Mutating a nanobody against a DUF2384 domain-containing protein

The target is a DUF2384 domain-containing protein from Alphaproteobacteria: MKSRSNAPNARRTPEGAAPVDRAAVAAKACARIADAWRLRNEEAAGLLDVSARTWARVKTGSWTGRLSQDQLLRASGLIGLYKGLHLYFSDPLADEWVRLANTGPAFGGRRPVDVMIAGGLPAILQARDHVDALRGGA

The starting nanobody, numbered sequentially rather than by an antibody scheme: QVQLVESGGGLVQPGGSLRLSCAASGFTLSGYFFNWYRQVPGQGLEWVTSISPYDSEFYADSVKGRFTVSRDNPKSTVSLQMNSLKPEDTGVYYCMAMNVKSPSNKHWGQGTQVTVSS

Predicted starting complex, target first:
Amino acid sequence: MKSRSNAPNARRTPEGAAPVDRAAVAAKACARIADAWRLRNEEAAGLLDVSARTWARVKTGSWTGRLSQDQLLRASGLIGLYKGLHLYFSDPLADEWVRLANTGPAFGGRRPVDVMIAGGLPAILQARDHVDALRGGA
Amino acid sequence: QVQLVESGGGLVQPGGSLRLSCAASGFTLSGYFFNWYRQVPGQGLEWVTSISPYDSEFYADSVKGRFTVSRDNPKSTVSLQMNSLKPEDTGVYYCMAMNVKSPSNKHWGQGTQVTVSS
Repeated sequence: MKSRSNAPNARRTPEGAAPVDRAAVAAKACARIADAWRLRNEEAAGLLDVSARTWARVKTGSWTGRLSQDQLLRASGLIGLYKGLHLYFSDPLADEWVRLANTGPAFGGRRPVDVMIAGGLPAILQARDHVDALRGGA
Repeated sequence: QVQLVESGGGLVQPGGSLRLSCAASGFTLSGYFFNWYRQVPGQGLEWVTSISPYDSEFYADSVKGRFTVSRDNPKSTVSLQMNSLKPEDTGVYYCMAMNVKSPSNKHWGQGTQVTVSS
């Protein structure tokens, strides 16, 4: 069994599609986060599931497209993770954490950023859940 | 082999309820992040809800307050209680399991049809 995304018109759910302004705000927030985390462009694009071309336009502020429901949820999750990290860790660790190999059960010695790229939205939610548990919110 | 099988779909009137079940075999549920997605014909997959290995629940805004996800590790099942159903909830519902230790390895069920129509 394998995952399916359908034809191009399925990039977004019909009436659940975000207005262009909301997608632009979310993408810009993710660009600031990716910069704070010092991510490579391919890593940042992978987190949001956008093409390298789209990510380049996001970074320059020239992008005005739409994001799918999955992409908007990834963005929301990354924003939440960023906030959670800054509540639990001080600088510079709050911004380094996603790039540091993590031996915890959720990460298995991999960098959290790599786990999130590989797992998509569920892995981003998992990372948020992990960080929230560190703060005693488990 | 690893398998997920959804059941409990059907035809229901608006305002009605359904309970979907996702039966897992070939692995233990601990260590898996479980997800429900739905697909409207001609459209992409829409994430509906997730439940973490630690029983944290996550919901799409469109279903909050109406849907409840749960898991029963001893019975190897994940359930989705859907209340106050609306025509826009119509679709094929898939469960998906993501191994926390191997997140690119995702297992999908075959889907169960939910139709909300008067």

All structures and binding outcomes here were computed, with no affinity measurements behind them.

The first round tried Pro103→Val in the binder's CDR3, where proline lay against target Arg110, Val115 and Ala118. Due to this mutation, the predicted interaction was badly undermined. Valine kept Val115 and Ala118 and reached Gly119, but lost Arg110. Proline's ring may have been holding the loop in a useful shape.

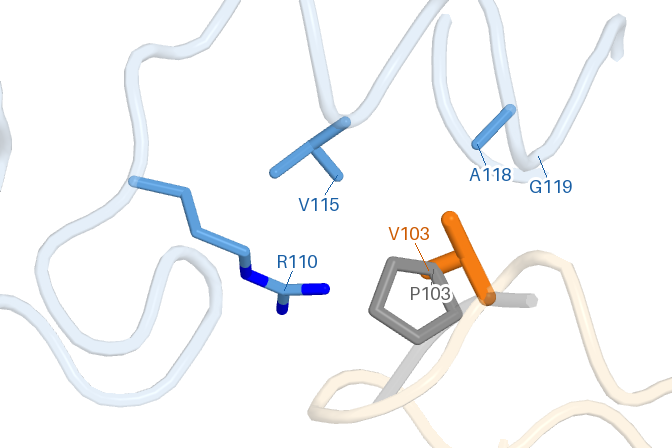
Pro103→Val beside target Arg110, Val115, Ala118 and Gly119, with the old side chain gray, the new one orange and target residues blue. Only one of the repeated predictions is pictured each time, with dashes for its possible hydrogen bonds; only those that persist from model to model count as bonds in the text.

Next came Phe33→Ser in CDR1, replacing a ring that rested on target Pro122 and Gln126. Once it was introduced, the modelled interaction weakened sharply. The binder took a different pose, with serine touching target Ala118 and hydrogen-bonding to its backbone. In this background, the ring's bulk may have helped seat the binder.

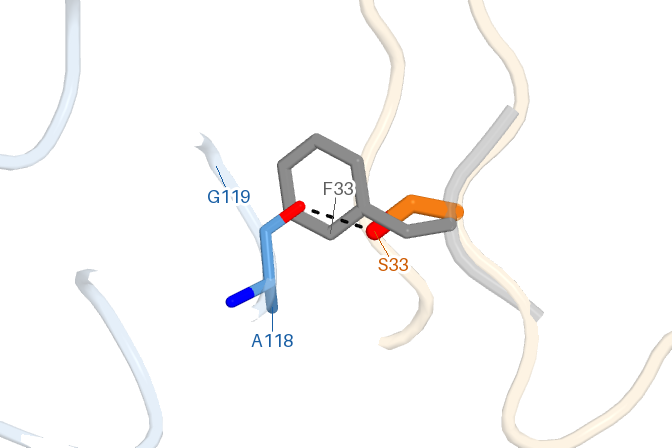
Phe33→Ser near target Ala118 and Gly119, with the old binder laid onto the new pose.

Round three was Lys101→Pro in CDR3, where the lysine's backbone hydrogen-bonded to target Arg110. The predicted outcome was a large loss of affinity. Proline kept that bond and added contact with target Ala106 and Phe107, so the contacts don't explain the drop.

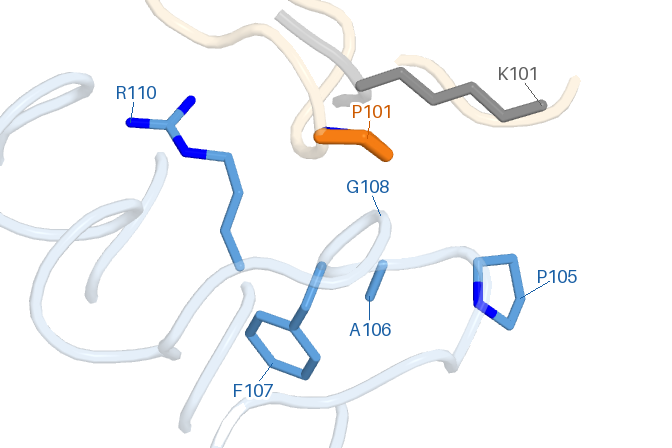
Lys101→Pro with target Pro105, Ala106, Phe107, Gly108 and Arg110.

Round four tried Ser102→Asp, at a CDR3 position that only grazed target Arg110. With this variant, the binder was predicted to bind more tightly, and it became the working design. Aspartate also only grazed Arg110, but opposite charges attract at a distance, which could account for the gain.

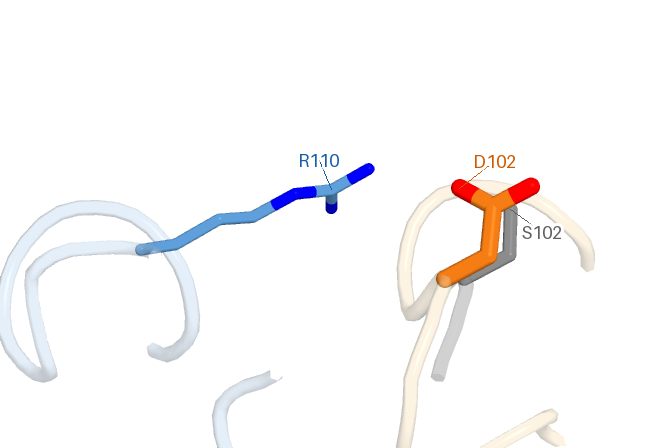
Ser102→Asp beside target Arg110.

Met98→Leu followed, changing a CDR3 side chain that spanned target Gly119, Pro122 and Ala123. The thing to know about it is that it greatly weakened the predicted interaction. Leucine kept only Gly119, and the pose shifted. Binder Tyr54 gained contact with target Pro105, but binder Ser56 lost its hydrogen bond to target Asp129, and binder Val100 left target Gln126. Methionine's long, unbranched chain probably fitted this helical surface better.

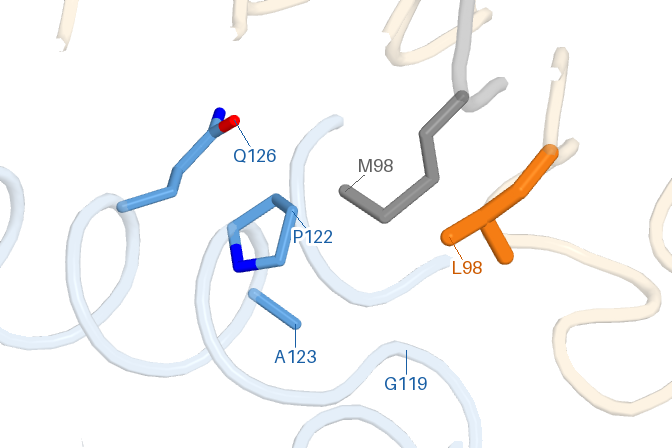
Met98→Leu with target Gly119, Pro122, Ala123 and Gln126.

Round six combined Tyr54→Glu/Asp102→His/Lys106→Arg. Tyr54 in CDR2 skimmed target Pro105 and Asp129, and Asp102 skimmed Arg110. Lys106 in CDR3 touched target Gly119 and hydrogen-bonded to the Ala118 backbone. What the trio did, basically, was cut predicted binding drastically. No reliable pose emerged. Adding an acid near Asp129 and removing one near Arg110 were both plausible causes, though neither was isolated.

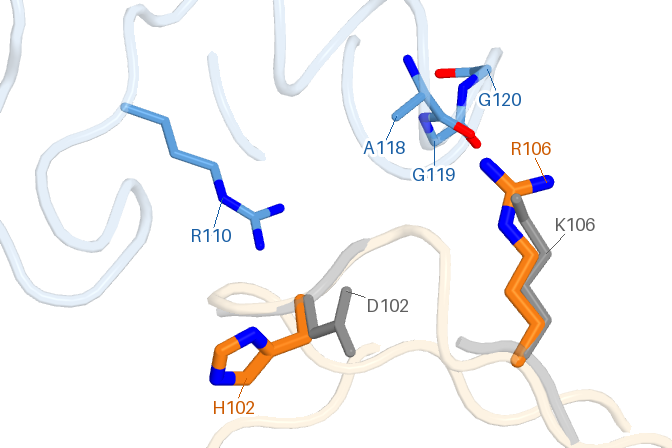
Lys106→Arg and Asp102→His laid onto the earlier pose, near target Arg110, Ala118, Gly119 and Gly120.

Then came Phe58→Tyr/Met98→Glu/Pro103→Trp. Phe58 in CDR2 lay on target Leu125 and Asp129, Met98 on Gly119, Pro122 and Ala123, and Pro103 on Arg110, Val115 and Ala118. Due to these mutations, the computed interaction was severely undermined, and the binder could not be placed with confidence. A charge on a nonpolar patch or an oversized ring at 103 might have been responsible.

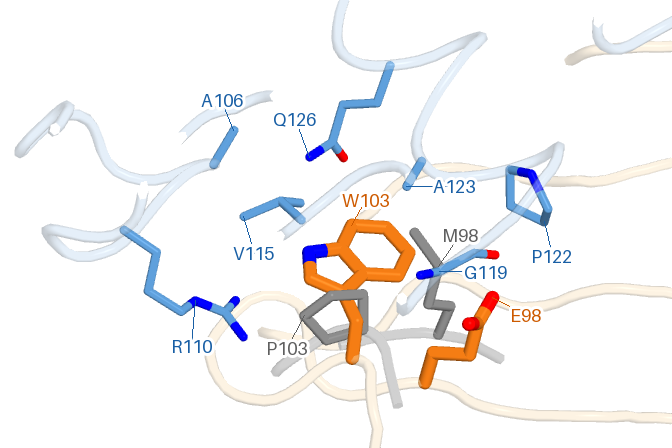
Pro103→Trp and Met98→Glu with target Ala106, Arg110, Val115, Gly119, Pro122, Ala123 and Gln126.

Round eight revisited Lys101→Pro, now alongside Asp102, in a design where the lysine only brushed target Pro105 and Arg110. Once proline was introduced, the predicted interaction weakened greatly. Its backbone hydrogen-bonded to Arg110, so again the contacts offered no explanation.

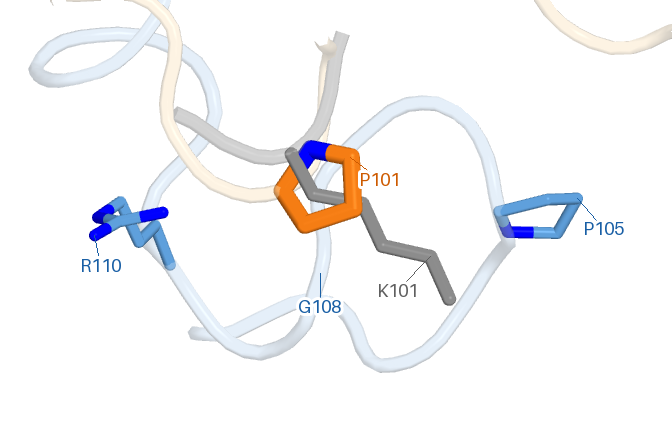
Lys101→Pro near target Pro105, Gly108 and Arg110.

Round nine tried Ser52→Tyr/Lys101→Asn/Ser104→Gly. Ser52 in CDR2 hydrogen-bonded to target Asp129, while Lys101 brushed Pro105 and Arg110, and Ser104 in CDR3 brushed Ala118. The predicted outcome was a steep loss of affinity, with no dependable pose. Tyrosine may have crowded the Asp129 site, or glycine may have loosened the loop.

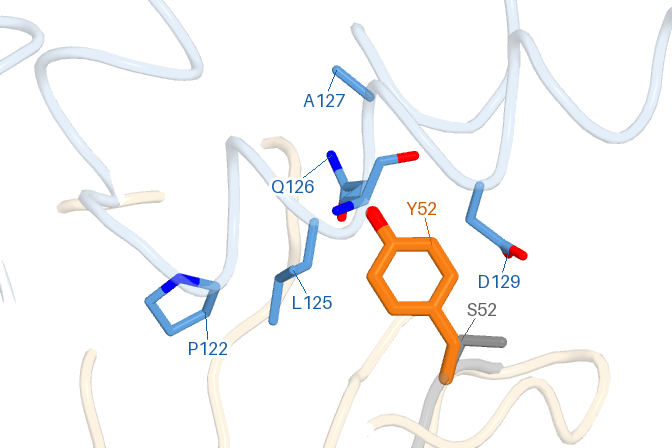
Ser52→Tyr laid onto the earlier pose, near target Pro122, Leu125, Gln126, Ala127 and Asp129.

Round ten brought Phe33→Ser/Lys101→Pro/Lys106→Arg. Phe33 now rested on target Leu125 and Gln126, Lys101 made little contact, and Lys106 touched Gly119 and bonded to the Ala118 backbone. With this variant, the binder was expected to bind more tightly, and all three mutations entered the working design.

The pose shifted, and Ser33 hydrogen-bonded to target Gln126. Pro101 met target Phe107 and bonded through its backbone to Arg110, which binder Asp102 now pressed against. Arg106 kept the Ala118 bond. Ser33 and Pro101 had each fared poorly alone, so the mutations may have depended on one another, and none could be credited individually.

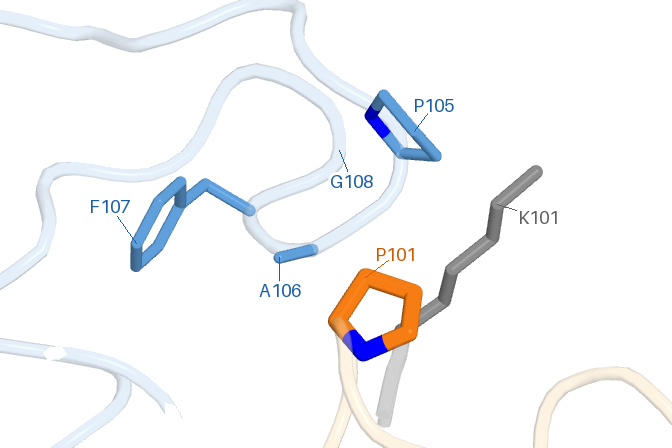
Lys101→Pro with target Pro105, Ala106, Phe107 and Gly108.

Pro101→Leu came next, replacing the residue that contacted target Phe107 and Arg110. The thing to know here is that the modelled interaction became far weaker. Leucine only skimmed target Pro105, Phe107, Gly108 and Arg110, and binder Asp102 lost its packing and salt bridge with Arg110. In this pose, proline's rigidity probably positioned the neighboring acid.

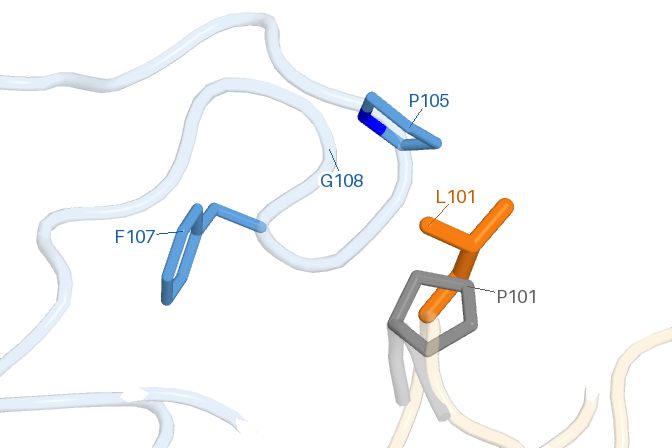
Pro101→Leu near target Pro105, Phe107 and Gly108, with the old binder laid onto the new pose.

Round twelve changed CDR3 with Val100→Tyr/Pro101→Glu/Pro103→Lys. Val100 touched target Ala106 and Gln126, Pro101 held Phe107 and Arg110, and Pro103 covered Val115, Ala118 and Gly119. What this did, basically, was reduce predicted binding heavily, leaving no trustworthy pose. Swapping both prolines for flexible, charged residues may have cost the loop its shape.

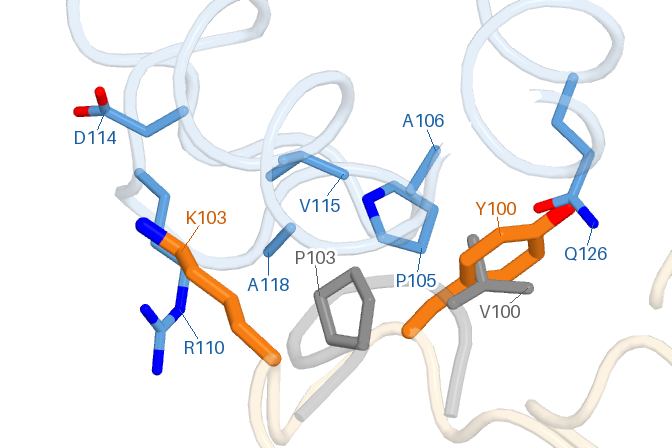
Val100→Tyr and Pro103→Lys laid onto the earlier pose, near target Pro105, Ala106, Arg110, Asp114, Val115, Ala118 and Gln126.

Ser33→Leu then replaced the serine that hydrogen-bonded to target Gln126. The predicted interaction was essentially undisturbed by it, and the working design kept serine. Leucine lay against target Pro122 and Gln126, so added packing apparently made up for the lost bond.

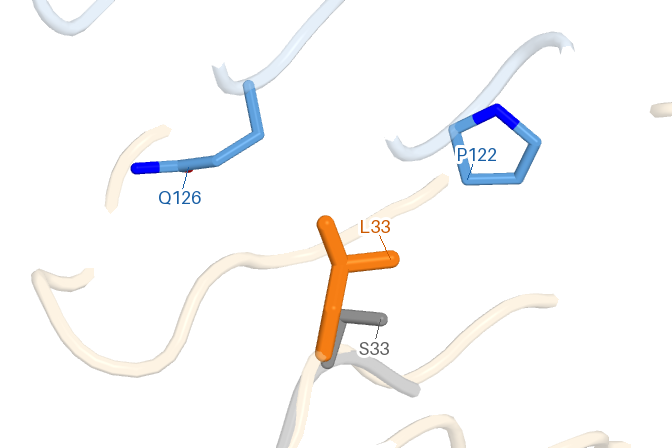
Ser33→Leu beside target Pro122 and Gln126.

Round fourteen changed CDR2 with Ser52→Lys/Ser56→Gly/Phe58→Met. Ser52 grazed target Gln126, Ser56 hydrogen-bonded to Asp129, and Phe58 lay on Leu125 and Asp129. Once these were introduced, the computed interaction weakened considerably. In a different pose, Lys52 and Met58 both met target Tyr88, the lysine also bonding to its backbone, while Gly56 made no lasting contact. Losing the grip around Asp129 probably let the binder move.

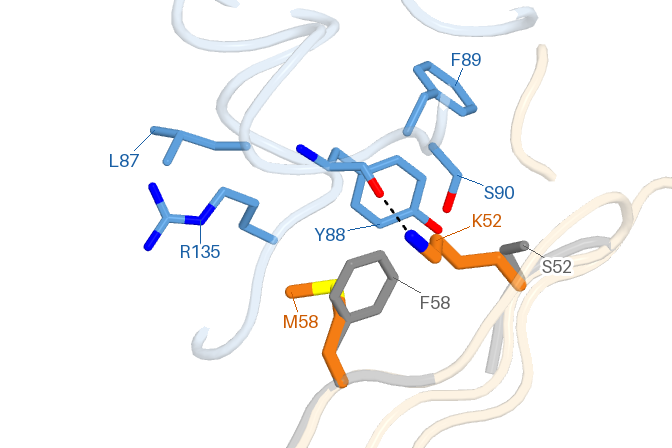
Phe58→Met and Ser52→Lys near target Leu87, Tyr88, Phe89, Ser90 and Arg135, with the old binder laid onto the new pose.

Round fifteen tried Tyr54→Phe/Ser56→Asn/Arg106→Glu. Tyr54 brushed target Pro105, while Ser56 hydrogen-bonded to Asp129 and Arg106 to the Ala118 backbone. The predicted outcome was a major loss of affinity, and the pose was uncertain. Glutamate cannot donate a hydrogen bond to a backbone carbonyl, which may have contributed, as may the change at 56.

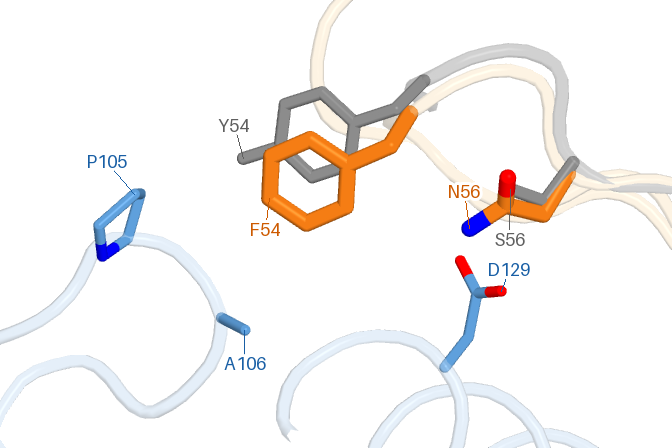
Tyr54→Phe and Ser56→Asn laid onto the earlier pose, near target Pro105, Ala106 and Asp129.

The best design overall came from round ten and carried Phe33→Ser/Lys101→Pro/Ser102→Asp/Lys106→Arg. It had a confidently modelled interface and was predicted to bind far better than the start.

Its sequence: QVQLVESGGGLVQPGGSLRLSCAASGFTLSGYSFNWYRQVPGQGLEWVTSISPYDSEFYADSVKGRFTVSRDNPKSTVSLQMNSLKPEDTGVYYCMAMNVPDPSNRHWGQGTQVTVSS

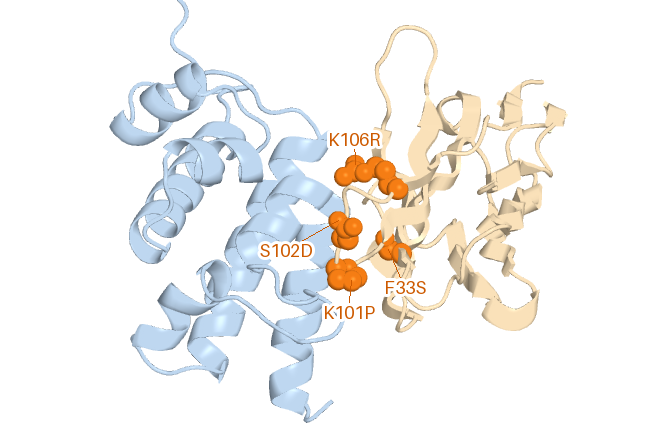
The whole final complex, with the target pale blue, the binder pale orange and side chains that differ from the start as orange spheres.

For this target, the predictions favor a firmly shaped CDR3, with an acid at 102 facing target Arg110, proline at 103 over Val115 and Ala118, and methionine at 98 against Gly119 and Ala123. They also favor a basic hydrogen-bond donor at 106 for the Ala118 backbone, though that position was never changed alone. Proline at 101 was favored only alongside Ser33 and Arg106, and in that setting position 33 accepted either serine or leucine against target Gln126.

Elsewhere, the best model kept binder Ser56 and Phe58 around target Asp129 and Leu125. Binder Trp47 covered target Leu73, Leu121 and Leu125, and binder Asn35 touched Pro122, although neither was mutated. The predictions argue against branched replacements at 98 and 103, against charges on the nonpolar patches, and against stripping the CDR2 contacts with Asp129, with the last two cautions resting on combined mutations.